The binder covers a surface of helices, strands and loops on an N-acetyltransferase domain-containing protein from Bacillales, where charged side chains lie among nonpolar ones.

Target sequence: MIIEINNKNKSEAEQILEIQIPSYKVEAELIQFDRIPRLFDTIQDLQECDETFYGYYVEGNLAGFISYMSMDESINICRMVVHPDHFNKGIASALLNHVLTTQKHAKSFIVQTGTANQPAVNLYEKHGFIEHKQDEIAEGIFLTQLIKYSN

Starting minibinder, 90 residues: EEEEEEDEEFIRRKFRRILRQAKYYKRYYERIDEMGDDGTELLEEIIELIKEVKKIQKRFDNGEDRPEVFRELKKAYRELRDVMFKWMFN

A model of the two together, with the target as the first chain:
Amino acid sequence: MIIEINNKNKSEAEQILEIQIPSYKVEAELIQFDRIPRLFDTIQDLQECDETFYGYYVEGNLAGFISYMSMDESINICRMVVHPDHFNKGIASALLNHVLTTQKHAKSFIVQTGTANQPAVNLYEKHGFIEHKQDEIAEGIFLTQLIKYSN
Amino acid sequence: EEEEEEDEEFIRRKFRRILRQAKYYKRYYERIDEMGDDGTELLEEIIELIKEVKKIQKRFDNGEDRPEVFRELKKAYRELRDVMFKWMFN
Repeated sequence: MIIEINNKNKSEAEQILEIQIPSYKVEAELIQFDRIPRLFDTIQDLQECDETFYGYYVEGNLAGFISYMSMDESINICRMVVHPDHFNKGIASALLNHVLTTQKHAKSFIVQTGTANQPAVNLYEKHGFIEHKQDEIAEGIFLTQLIKYSN
Repeated sequence: EEEEEEDEEFIRRKFRRILRQAKYYKRYYERIDEMGDDGTELLEEIIELIKEVKKIQKRFDNGEDRPEVFRELKKAYRELRDVMFKWMFN
């Protein structure tokens, strides 16, 4: 069940952080980069951010979430998080589809992920995202930006 | 009237949101103990873009040539978005 998270609420921000850290540790290992910004978030950072959060719940427990914000007619997907215990259950795809269908008025959807994070790249490409550019963020470590245009 | 320009308050909200986002990444950079040369360069770019956006916002607040200020605001907004996306992992 997909429900909006109130990240301003301390308890809900704590739930976000509880699954955010383990999820990004997996990505950090996949891309060999240990300084992913979301690994350093505080509860206050989550409470103060202007992103919109939707959570996927399994039997009342938060299993994953997606966040986004609207900028200049585009939707920027800011976070895609699934707890490692819930991998390979279609949760990321369901969360992505929720944003794509509820925000279909947007001209485009933009996301970035570590180039070496093939599962994430494959996920976005399956949903119609097309690789747009790559940026080196540290020696030998690359991010891939993917864009999906509406229509 | 709604010619081709966005509502003033709507634009002000967009600037506040992007500046808050940029400050998040600035704090992130200031938090980590060690940065490579690339990380230092990105932090400097964020700082300079925040300064640029604030200058344009001040000109907008002062009622300067509104169509020109809007074009500058949109350009600066996209530049700031591009710098921030180098660090937005998903």

Every structure here is a prediction, and every outcome is inferred from those structures rather than measured. Each step makes substitutions in the parent, the best design so far.

What do K14R and Y77F do to the starting binder? K14 lies in helix 1 and Y77 in helix 3, with unknown contacts because the start has no reliable placement on the target. The pair is predicted to improve binding and is kept. R14 forms a salt bridge with target D72, and F77 grazes target M71. Either could help settle the binder on this edge.

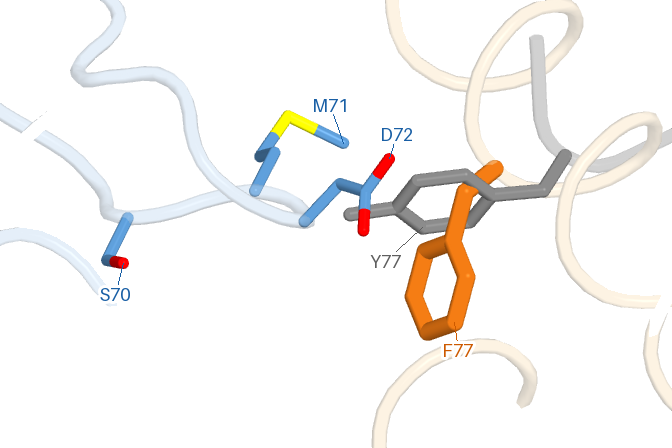
Y77F near target S70, M71 and D72, with the old side chain gray, the new one orange and target residues blue. The close-ups each come from a single predicted structure, whose polar contacts are dashed; the description keeps to bonds found in a majority of the models.

How do M35E and K74R fare? Binder M35 rests on target F40, and K74 on target D72. The variant ranks worse and is dropped. Its placement is uncertain, but a charged glutamate plausibly suits the target's phenyl ring less well than methionine does.

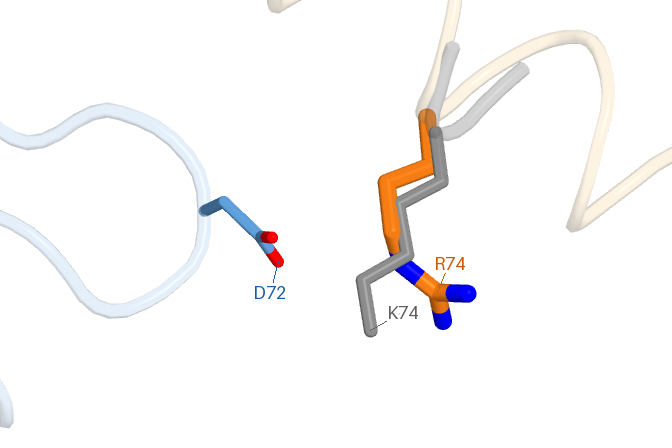
K74R beside target D72.

What if K74R comes with Q21Y and D37F? Besides K74's contact with target D72, binder Q21 hydrogen-bonds to target D50 and touches M69, while D37 has no lasting partner. The rank is essentially unchanged, so the parent stays. Y21 spreads over target D50, M69 and M71, F37 meets target R35, and R74 only brushes D72. Lost salt bridges to target D50 and R35 may cancel the added packing.

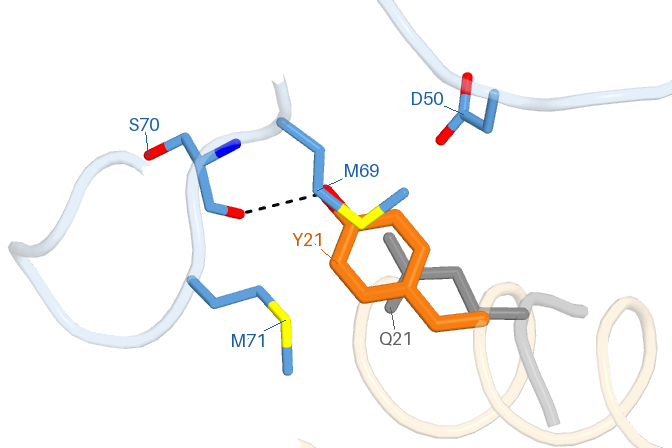
Q21Y among target D50, M69, S70 and M71.

What follows from Y24F, D37F, M88Q and N90A? Binder Y24 contacts target D45, E48 and C49, while D37 is unengaged. In the binder's tail, M88 touches target P37 and R38, and N90 hydrogen-bonds to target R38 and the strand backbone.

This step is predicted to stabilize the complex, and all four substitutions carry forward. F24 retains target E48 and C49, F37 finds target P37, and Q88 hydrogen-bonds to target N76. A90 keeps the backbone hydrogen bonds to target Q112 and Y124, suggesting that the tail can anchor without asparagine's side chain. No single substitution can take the credit.

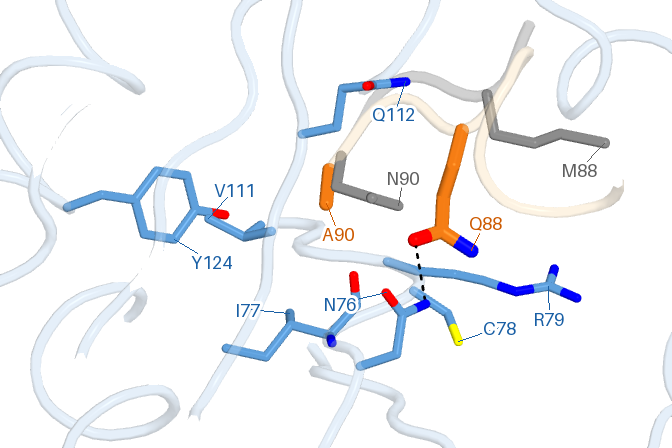
N90A and M88Q near target N76, C78, R79, Q112 and Y124.

Where do F24K and A90L lead? Binder F24 lies against target E48 and C49, and A90 against target I77 and R79. The design ranks far worse and is discarded. K24 pairs with target D50, while binder R17 loses its salt bridge there. L90 touches more of the target but gives up the backbone bonds to Q112 and Y124, so its bulk may displace the tail.

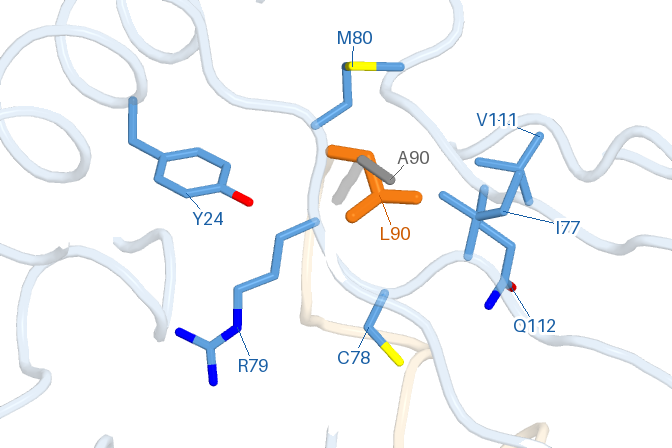
A90L among target I77, C78, R79, V111 and Q112.

And R78L with A90E? Binder R78 only skims target D72, while A90 holds target Q112 and Y124 through its backbone. Together they are predicted to impair binding severely, and the parent stands. No dependable placement emerges to explain why, though a longer, charged side chain may fit poorly at position 90.

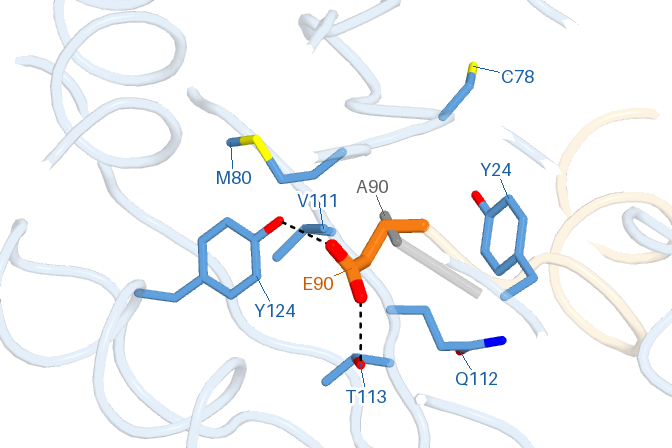
A90E near target V111, Q112, T113 and Y124.

What comes of Q21L, F24L, Q88F and A90Y? Binder Q21 grazes target D50 and M69, F24 touches target E48 and C49, and Q88 and A90 between them hydrogen-bond to target N76, Q112 and Y124. The variant is predicted to bind more weakly and is set aside. L21 packs against target D50 and M69, and L24 keeps only C49. F88 moves to target R38 and Y90 to target I36 and L143, suggesting that the rings pull the tail from its hydrogen-bonded seat.

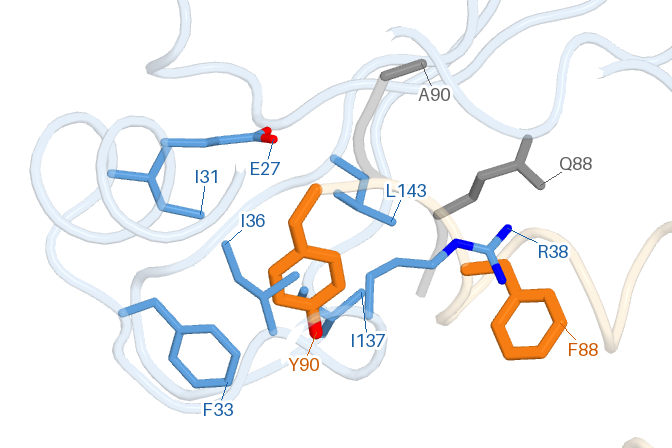
A90Y and Q88F near target I36, R38 and L143, with the old binder laid onto the new pose.

How does the complex respond to M84V and F85N? In helix 3, M84 touches target M69, and F85 covers target N76, I110, V111 and Q112. The design ranks better and becomes the parent. V84 has no steady partner, but N85 hydrogen-bonds to target N76, and binder Q88 switches to target R38. A small amide may suit the target's N76 and Q112 amides better than a ring does, although V84 could also contribute.

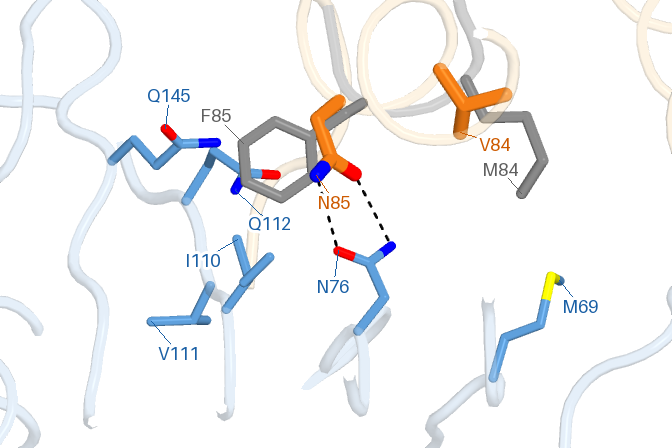
F85N and M84V near target M69, N76, I110 and Q112.

What about E2Q, R31M, R78Y and R81L? Binder E2 is unengaged, R31 and R78 form salt bridges with target D45 and D72 respectively, and R81 lies along target M71 and I110. The set is predicted to destabilize the complex greatly and is not kept. M31 touches target F40, Y78 and L81 touch target M71, and Y78 hydrogen-bonds to D72. Both salt bridges disappear, probably a poor trade against these acidic patches.

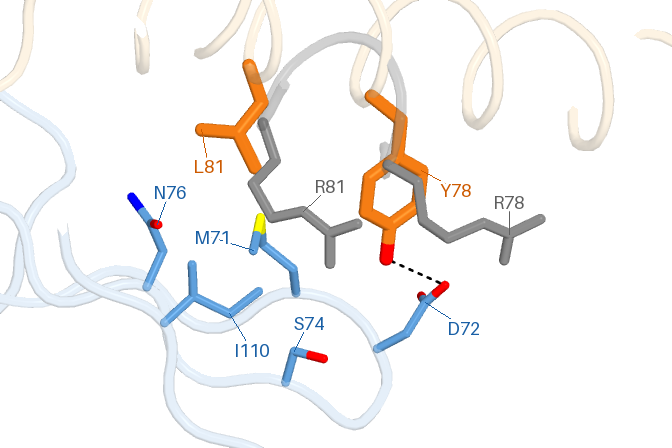
R81L and R78Y near target M71, D72 and I110.

What happens with E6L, R14K and Q21Y? Neither E6 nor R14 steadily contacts the target in this parent, and Q21 hydrogen-bonds to target D50. The result is predicted to bind more tightly and takes over as parent. L6 and K14 remain unengaged, while Y21 lies on target M69 and M71, and binder F77 joins it at M71. Aromatic rings pack well against methionine, a plausible reason, although Q21Y brought no net gain earlier in different company.

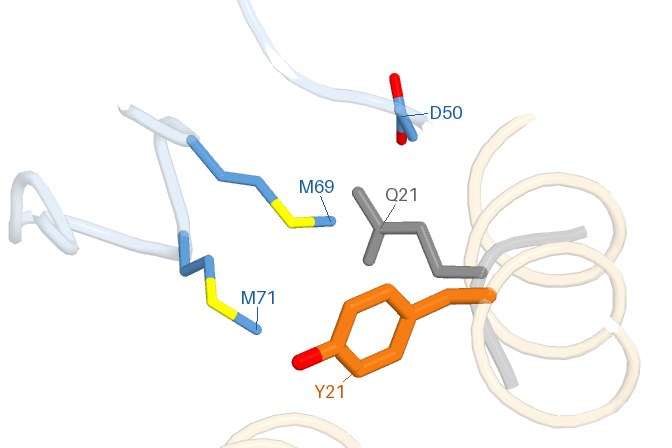
Q21Y beside target D50, M69 and M71.

What is the effect of F77V and N85D? Binder F77 touches target M71, and N85 hydrogen-bonds to target N76 and Q112. The pair is predicted to impair binding, so neither is retained. V77 still reaches M71 and D85 still bonds to N76, but target Q112 loses its hydrogen bonds to binder positions 85 and 88. Aspartate lacks asparagine's side-chain donor, which may loosen this network.

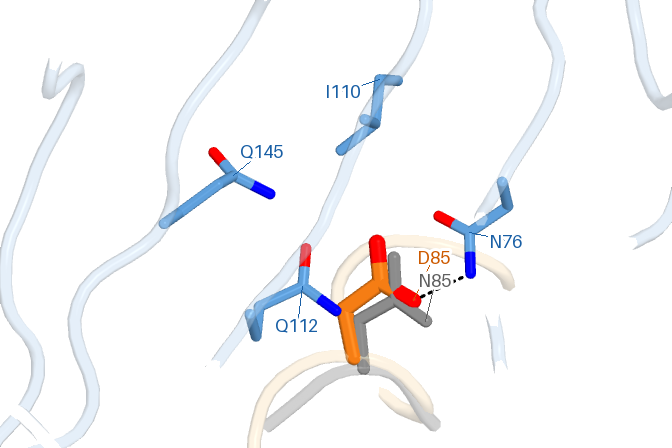
N85D among target N76, I110, Q112 and Q145.

How do F24L and F89S play out? Binder F24 contacts target D45, E48 and C49, and F89 sits in a largely nonpolar pocket that includes target I31, I36, I137 and L143. This variant ranks far worse and is dropped. It cannot be placed reliably, but serine would likely leave much of the pocket empty, and leucine may add to the cost.

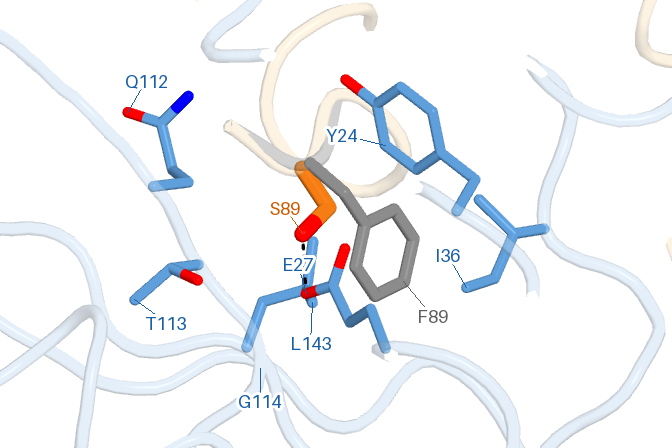
F89S near target Y24, E27, I36 and L143.

What do R31V, F37Y, N85A and A90Y bring? Binder R31 pairs with target D45, F37 touches target P37, and N85 and A90 both hydrogen-bond to target Q112. Much weaker binding is predicted, and the parent remains. The modelled placement is too uncertain to assign blame, though removing polar partners while crowding the tail could explain it.

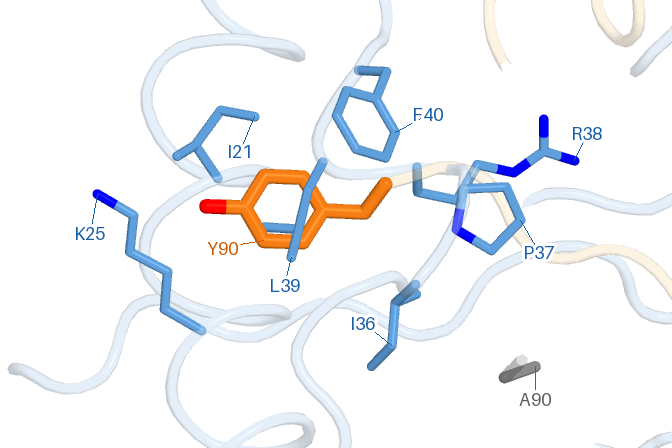
A90Y near target I36, P37, R38 and F40, with the variant laid onto the parent's pose.

What results from Y21E, R31T and F89T? Binder Y21 covers target M69 and M71, R31 bridges to target D45, and F89 fills the pocket. The substitutions are predicted to destabilize the complex sharply and are discarded. The binder shifts: E21 has no lasting contact, T31 touches target F40, and T89 hydrogen-bonds to target E27 but loses I31, P37 and I137. New polar bonds apparently cannot replace the lost packing.

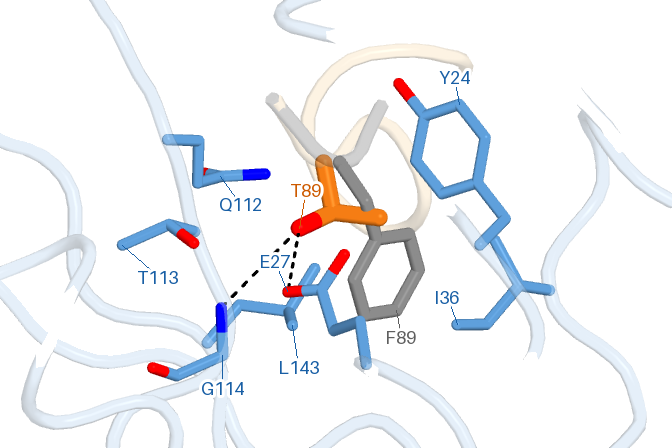
F89T near target Y24, E27, I36, G114 and L143.

How do R20A and R81F compare with the parent? Binder R20 brushes target D50, and R81 lies against target M71, N76 and I110. Predicted binding is about the same, and the parent is retained. A20 is unengaged, while F81 keeps target M71 and N76, suggesting that position 81 supplies packing more than charge.

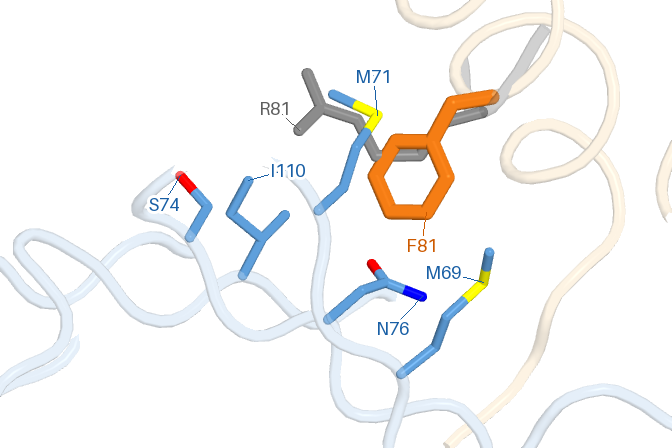
R81F near target M71, N76 and I110.

What about N85T with F89N? Binder N85 hydrogen-bonds to target N76 and Q112, and F89 occupies the pocket. The design ranks far worse and is not adopted. T85 makes only glancing contacts, and N89, like threonine before it, bonds to target E27 while losing I31, P37 and I137. Both the broken hydrogen bonds and the underfilled pocket may matter.

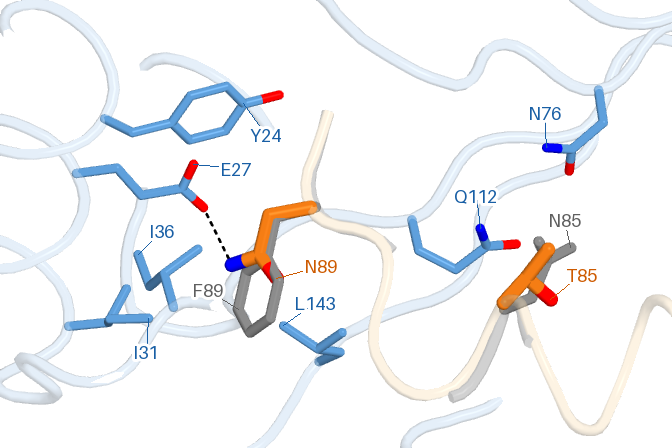
F89N and N85T near target E27, I31, I36, N76 and Q112.

The best design overall comes from the step combining E6L, R14K and Q21Y. It ranks far better than the start and has a confidently predicted interface. With position 14 back to lysine, it carries E6L, Q21Y, Y24F, D37F, Y77F, M84V, F85N, M88Q and N90A.

Final sequence: EEEEELDEEFIRRKFRRILRYAKFYKRYYERIDEMGFDGTELLEEIIELIKEVKKIQKRFDNGEDRPEVFRELKKAFRELRDVVNKWQFA

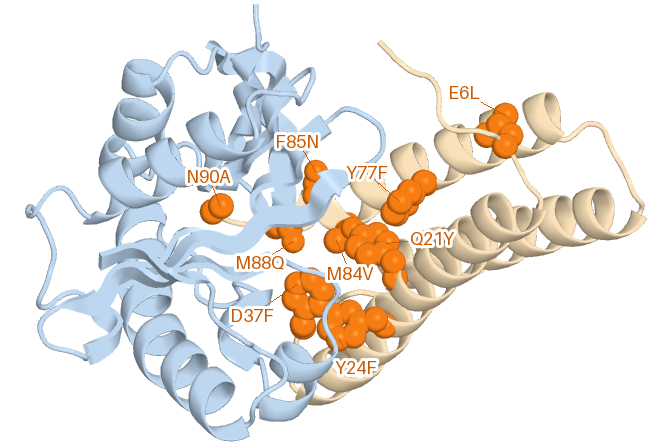
The final complex, with the target pale blue, the binder pale orange and side chains that differ from the start as orange spheres.

What, then, does this target want from a binder? Substitutions always came in groups, so each preference is an inference. In the binder's tail, the predictions favor a large nonpolar ring, F89, in the pocket around target I31, I36, I137 and L143, followed by a small A90 whose backbone bonds to target Q112 and Y124. Nearby they favor neutral amides, N85 and Q88, that hydrogen-bond to target N76, Q112 and R38.

Elsewhere they favor aromatic packing: binder Y21 and F77 on the target's M69 and M71 patch, F24 against target E48 and C49, and F37 on target P37. Binder M35 offers a nonpolar partner for target F40, while binder R31 and R78 answer the negative charges of target D45 and D72. Binder positions 20 and 81 appear more tolerant.

The predictions disfavor designs with a small polar residue at binder position 89, a bulky or acidic one at 90, or an acid at 21, 35 or 85, as well as those that give up the ring at 24 or the arginines at 31 and 78.